We start with a minibinder of 63 residues, folded into three helices and set against a BLUF domain-containing protein from Zobellia.

Here is the target: MYSLSYESIHNGQLREVEIEKIITKWREYNKANSITGCLMTYKHKCIQILEGPKDAIKALYNTIESDNRHHNTSIFSENPIDERAFPEFTMAYLPITLEGKDKSGFQRLKMNIAILSDFTNPVHTTAVLFWKKIKEYIDSDAASI

And here is the starting design: MSKELKALLKELKKKYKEAKKIKDSDEKQKAIEDFFEFLESILKKFEDSEDEVIKEILKVLKQ

Every structure and outcome we discuss is computed, and none has been confirmed by experiment.

The binder lies along a helical stretch of the target. At one end, binder residues Y16, A19, K20, I32, F35 and F36 gather around the target's F119, while the binder's Q29 rests on the target's E88 in a neighboring loop. In the middle, binder residues L39, I54, I57 and L58 surround the target's M111. At the other end, the binder's E40 and E50 form salt bridges with the target's R108. This is our baseline, and a candidate replaces it only by doing better.

We begin with Q29->K, in the binder's second helix. The predicted outcome is a gain of affinity. The glutamine lies against the target's E88, whereas the lysine only grazes it, so closer packing is an unlikely explanation. A positive charge may simply suit the surroundings of that acidic residue. K29 joins the baseline.

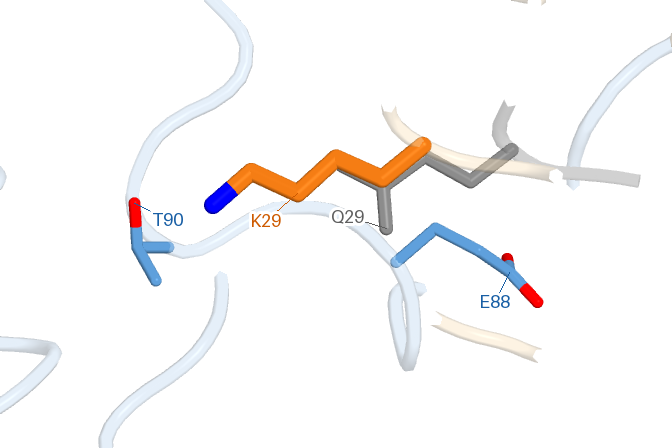
Q29->K is shown with the old side chain in gray, the new one in orange, and target residues E88 and T90 in blue. Here and below, any dashes link polar atoms that lie close in one sampled model; the discussion ignores those that don't recur across predictions.

Next we combine A7->S, L39->Q and S41->K. This candidate's predicted affinity is far lower than the baseline's. Of the original residues, only L39 is in steady contact with the target, at M111. The candidate cannot be placed reliably on the target, so we have no new contacts to inspect and cannot single out a cause.

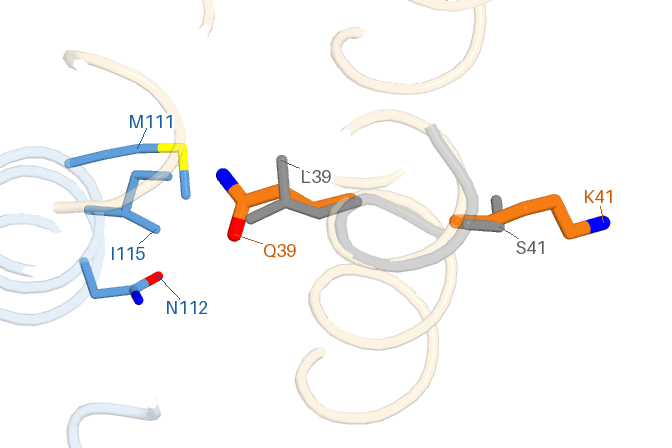
L39->Q and S41->K are laid onto the earlier design's pose, beside target residues M111, N112 and I115.

Now take L39->Q with E40->Q and S49->D. This variant is predicted to bind the target better. Q39 keeps the packing against the target's M111 and adds a hydrogen bond to its N112, something leucine's side chain cannot do. Q40 exchanges a salt bridge with the target's R108 for a hydrogen bond. Position 49 stays off the interface, and the binder's E50 picks up the target's S104. The bond to N112 plausibly helps, though the credit belongs to the set, and L39->Q alone evidently does not account for the previous loss. All three substitutions carry forward.

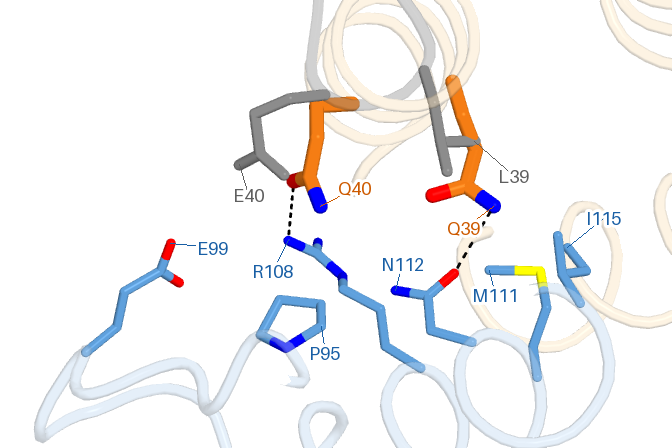
L39->Q and E40->Q appear with target residues including R108, M111 and N112.

Bearing the Q39->K substitution, the binder is expected to bind much less strongly. Lysine still reaches the target's M111 and N112 and even adds I115. Contacts shift elsewhere, with binder residues S25 and L43 leaving the target's E88 and R108, respectively. Perhaps a full charge is costly beside these hydrophobic side chains, where a neutral amide is tolerated. We keep Q39.

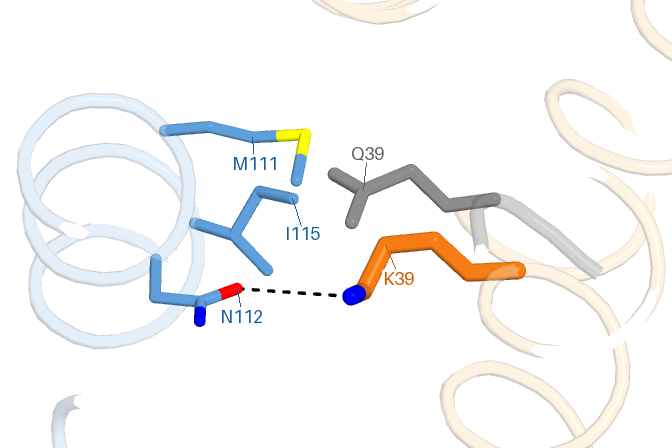
Q39->K is shown beside target residues M111, N112 and I115.

Compared with the baseline, the binder carrying D26->E, E33->D and K55->E shows a gain in computed affinity. None of these positions touches the target steadily, before or after. The binder's F36 does gain packing against the target's I96, which may reflect a small adjustment of the pose, but the contacts offer no direct explanation. This candidate becomes the baseline.

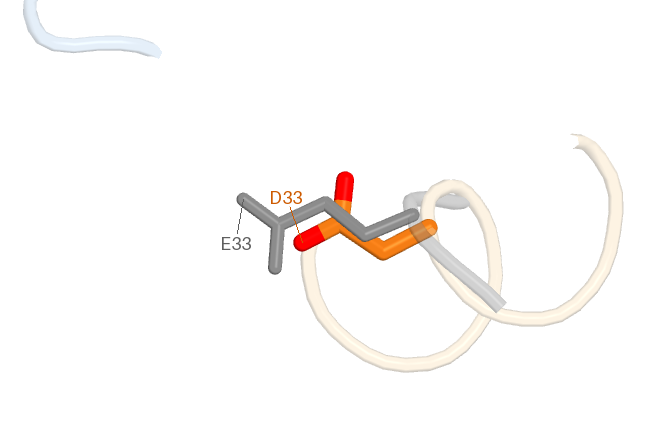
E33->D is shown with no target residue close enough to draw.

A19->E, K28->A and K29->A, placed in that baseline, shift predicted binding unfavorably. In the baseline, K28 forms a salt bridge with the target's E88 and a hydrogen bond to the backbone of its F119, and alanine can make neither. Position 29 loses its contact with the target's F89, while E19 brings a negative charge close to E88. Together, these substitutions probably spoil the charge match with the target's loop, and we leave them behind.

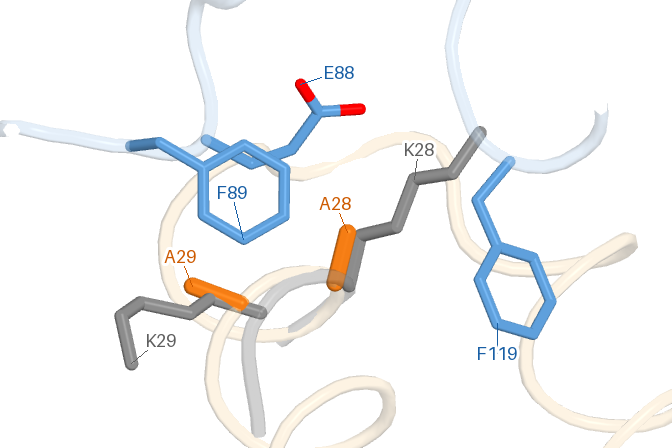
K28->A and K29->A appear with target residues E88, F89 and F119.

Our next candidate has Y16->P, E37->L and L43->H. The prediction is a large loss of affinity. Proline still touches the target's F119 but gives up tyrosine's hydrogen bond to D118. Lacking a backbone NH, it may also disturb the binder's first helix. H43 stays against the target's R108, and L37 gains packing on its L98 and E99, which is not enough to rescue the combination.

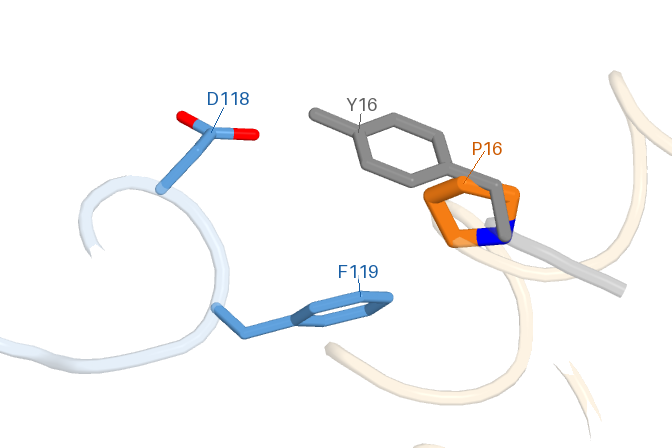
Y16->P is shown beside target residues D118 and F119.

Consider K29->H, F36->L and L61->W. Modelled affinity falls far below the baseline's, and no dependable pose emerges. In the baseline, K29 meets the target's E88 and F89, L61 meets its I115, and F36 spans its I96, N112, I115 and F119. Leucine might underfill the space left by that ring, or tryptophan might crowd its neighbors, but we cannot separate these effects from the loss of the lysine.

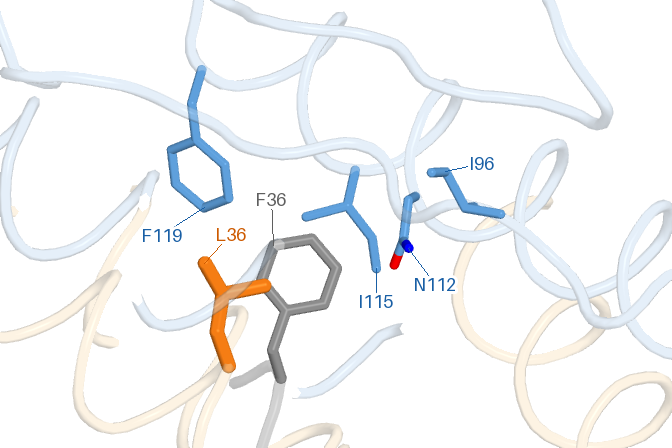
F36->L is shown among target residues I96, N112, I115 and F119.

The K29->E variant is predicted to bind far worse. Glutamate keeps contact with the target's F89 and forms hydrogen bonds to its T90, and new salt bridges appear elsewhere. However, the binder's K28 loses its bond to the target's F119 backbone, and its S25 leaves the target's P87. Since lysine improves on glutamine here, a reasonable inference is that the region around the target's E88 prefers a positive partner. K29 stays.

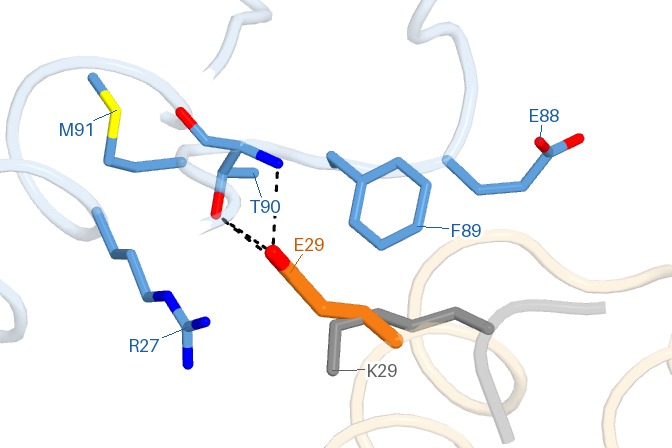
K29->E appears with target residues including E88, F89 and T90.

With S25->E, I32->V and D51->F, the binder is expected to bind less strongly. Position 25 still meets the target's P87 and E88, and position 32 its F89 and F119. F51 now lies against target residues K103, S104 and Q107, where aspartate only brushes Q107. An acid beside E88, or a smaller side chain against the aromatic rings, may outweigh that added contact.

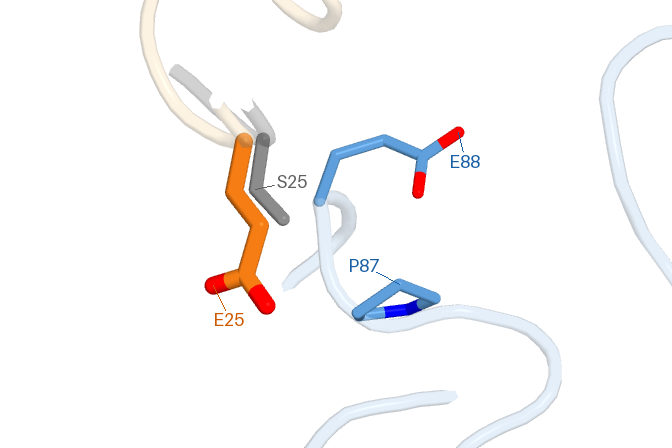
S25->E is shown beside target residues P87 and E88.

Relative to the baseline, the candidate carrying Q39->M, L43->F and E50->D shows a loss of predicted affinity. M39 adds packing on the target's I115 but forfeits the hydrogen bond to N112, while F43 reaches the target's M111 as well as R108. D50 keeps the salt bridge to R108 but sits near the target's acidic D102. The missing bond and the repulsion could each contribute.

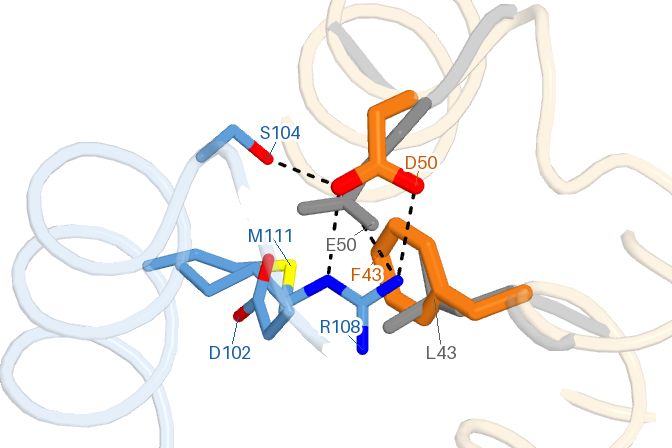
E50->D and L43->F appear with target residues D102, S104, R108 and M111.

Putting K28->Y, F36->V and E50->R into the baseline shifts computed binding sharply for the worse. The pose is too uncertain to read, so we can reason only from what is removed. K28 and E50 supply salt bridges to the target's E88 and R108, and F36 covers hydrophobic surface between them. Tyrosine lacks the charge, arginine reverses it, and valine is much smaller than phenylalanine.

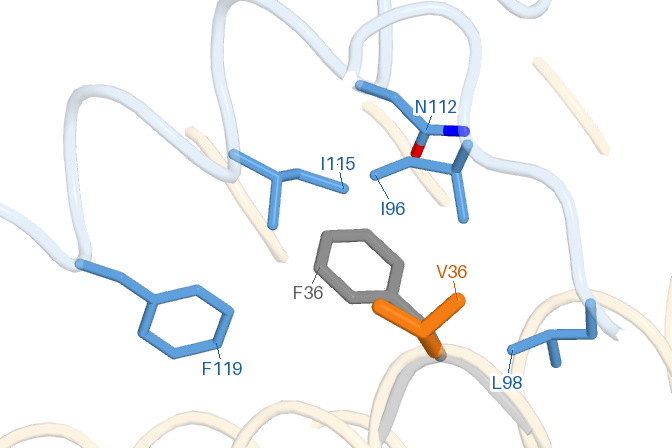
F36->V is laid onto the earlier design's pose, among target residues I96, L98, N112, I115 and F119.

We turn to Y16->K, K20->I and I54->K. The predicted result is a steep drop in affinity, again without a trustworthy pose. In the baseline, Y16 and K20 lie against the target's F119, and I54 against its Q107, R108 and M111. Lysine at 54 would put a charge into a packed site beside an arginine, although losing the tyrosine could matter as much.

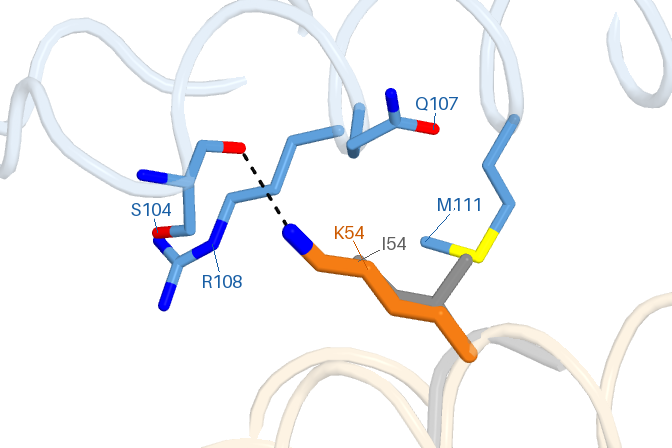
I54->K is shown with target residues S104, Q107, R108 and M111.

For S25->G, Q39->M and Q40->I, modelled affinity is much lower than the baseline's. The glutamines' hydrogen bonds to the target's N112 and R108 disappear, although both replacements still pack against the target. Glycine gives up most of serine's contact with the target's P87 and E88, and the binder's K28 loses its bond to the target's F119 backbone. Hydrophobic contact seems a poor exchange here, and glycine may also loosen the helix.

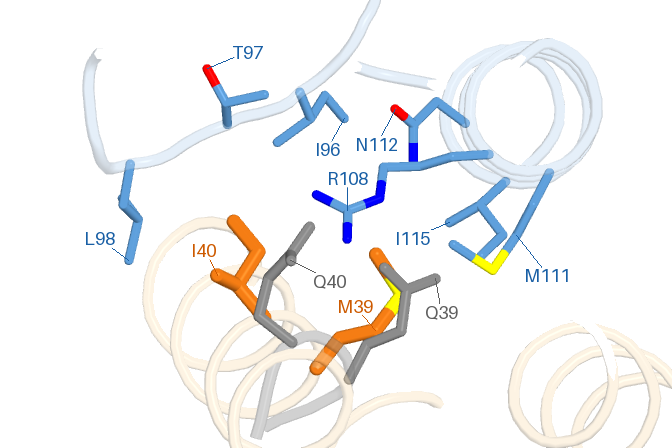
Q40->I and Q39->M appear with target residues including L98, R108, M111 and N112.

The variant with K20->H, K28->R and I54->F is predicted to bind much worse. H20 gains a hydrogen bond to the target's D118 backbone. R28 preserves the salt bridge to the target's E88 but loses the bond to its F119 backbone. F54 retains isoleucine's partners and adds the target's S104. The bulkier side chains may fit less comfortably, but the contacts do little to explain so large a loss.

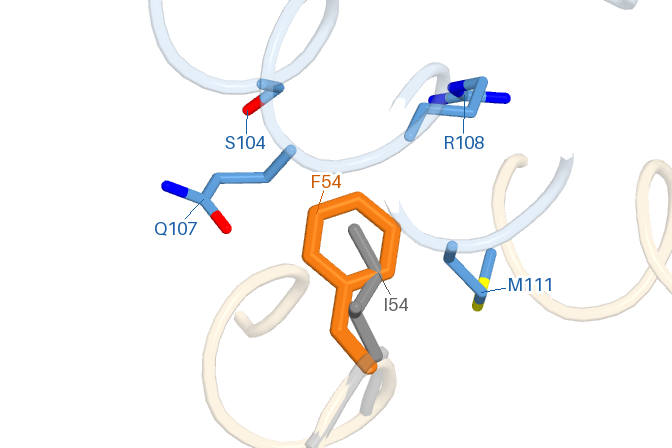
I54->F is shown beside target residues S104, Q107, R108 and M111.

Bearing only I54->L, the binder is expected to hold the target less strongly. Leucine meets the same target residues, Q107, R108 and M111, yet the binder's F36 loses the target's N112, and its L43 loses R108. Leucine and isoleucine are the same size and differ in branching, so shape at this third-helix position probably affects how the neighboring helix sits. We keep I54.

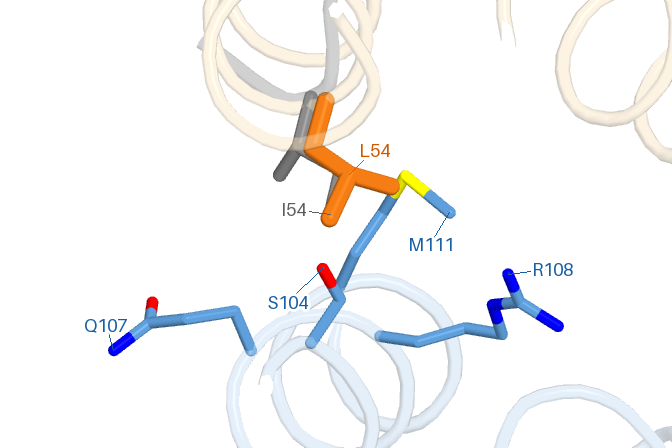
I54->L appears with target residues S104, Q107, R108 and M111.

Against the baseline, the binder carrying K29->E, Q39->V and L43->I shows a large loss of computed affinity. E29 again bonds to the target's T90, while the binder's K28 again loses its backbone partner. V39 cannot hydrogen bond to the target's N112, and position 43 moves from the target's R108 to M111. K29->E is very costly alone, so it may be enough to explain this outcome.

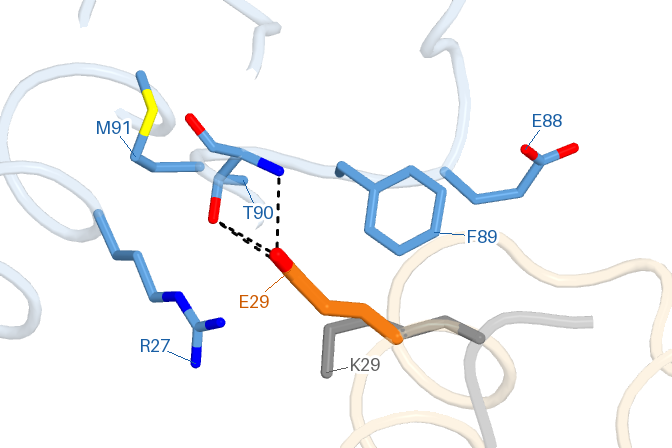
K29->E is shown with target residues R27, E88, F89, T90 and M91.

The best design overall therefore carries D26->E, Q29->K, E33->D, L39->Q, E40->Q, S49->D and K55->E. Its interface is confidently modelled, and it is predicted to bind far better than the starting design.

Here is its sequence: MSKELKALLKELKKKYKEAKKIKDSEEKKKAIDDFFEFQQSILKKFEDDEDEVIEEILKVLKQ

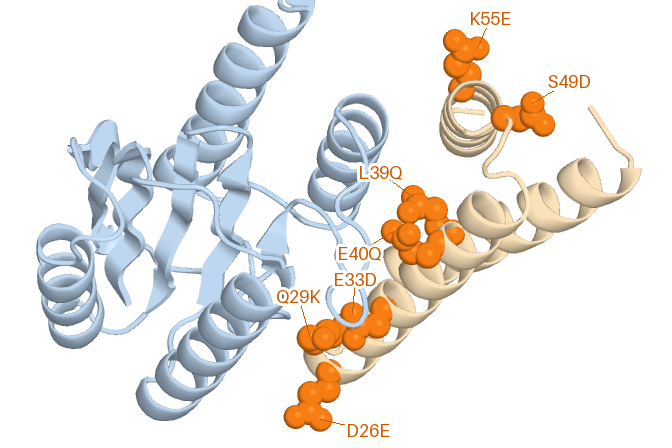
The whole final complex shows the target in pale blue and the binder in pale orange, with side chains that differ from the start as orange spheres.

So what does this target want? The predictions favor a hydrophobic face over its M111, I115 and F119, supplied by binder residues I32, F35, F36, I54, I57, L58 and L61. At position 54, isoleucine is preferred even to leucine. The case for a ring at 36 is less direct, since its replacements always come with other substitutions.

Around that face, the predictions favor matched polar partners. The binder's Y16, Q39 and Q40 hydrogen bond to the target's D118, N112 and R108, respectively, and the binder's E50 pairs with R108. Lysines at binder positions 28 and 29 face the target's acidic E88, with the clearest evidence at 29.

They disfavor glutamate at 29 and lysine at 39 and, less certainly, other acids near the target's E88, proline or glycine in the contacting helices, and hydrophobic replacements for the two glutamines. Added contacts often accompany weaker predicted binding, so the side chains to favor are those whose charge and shape suit the patch of target they face.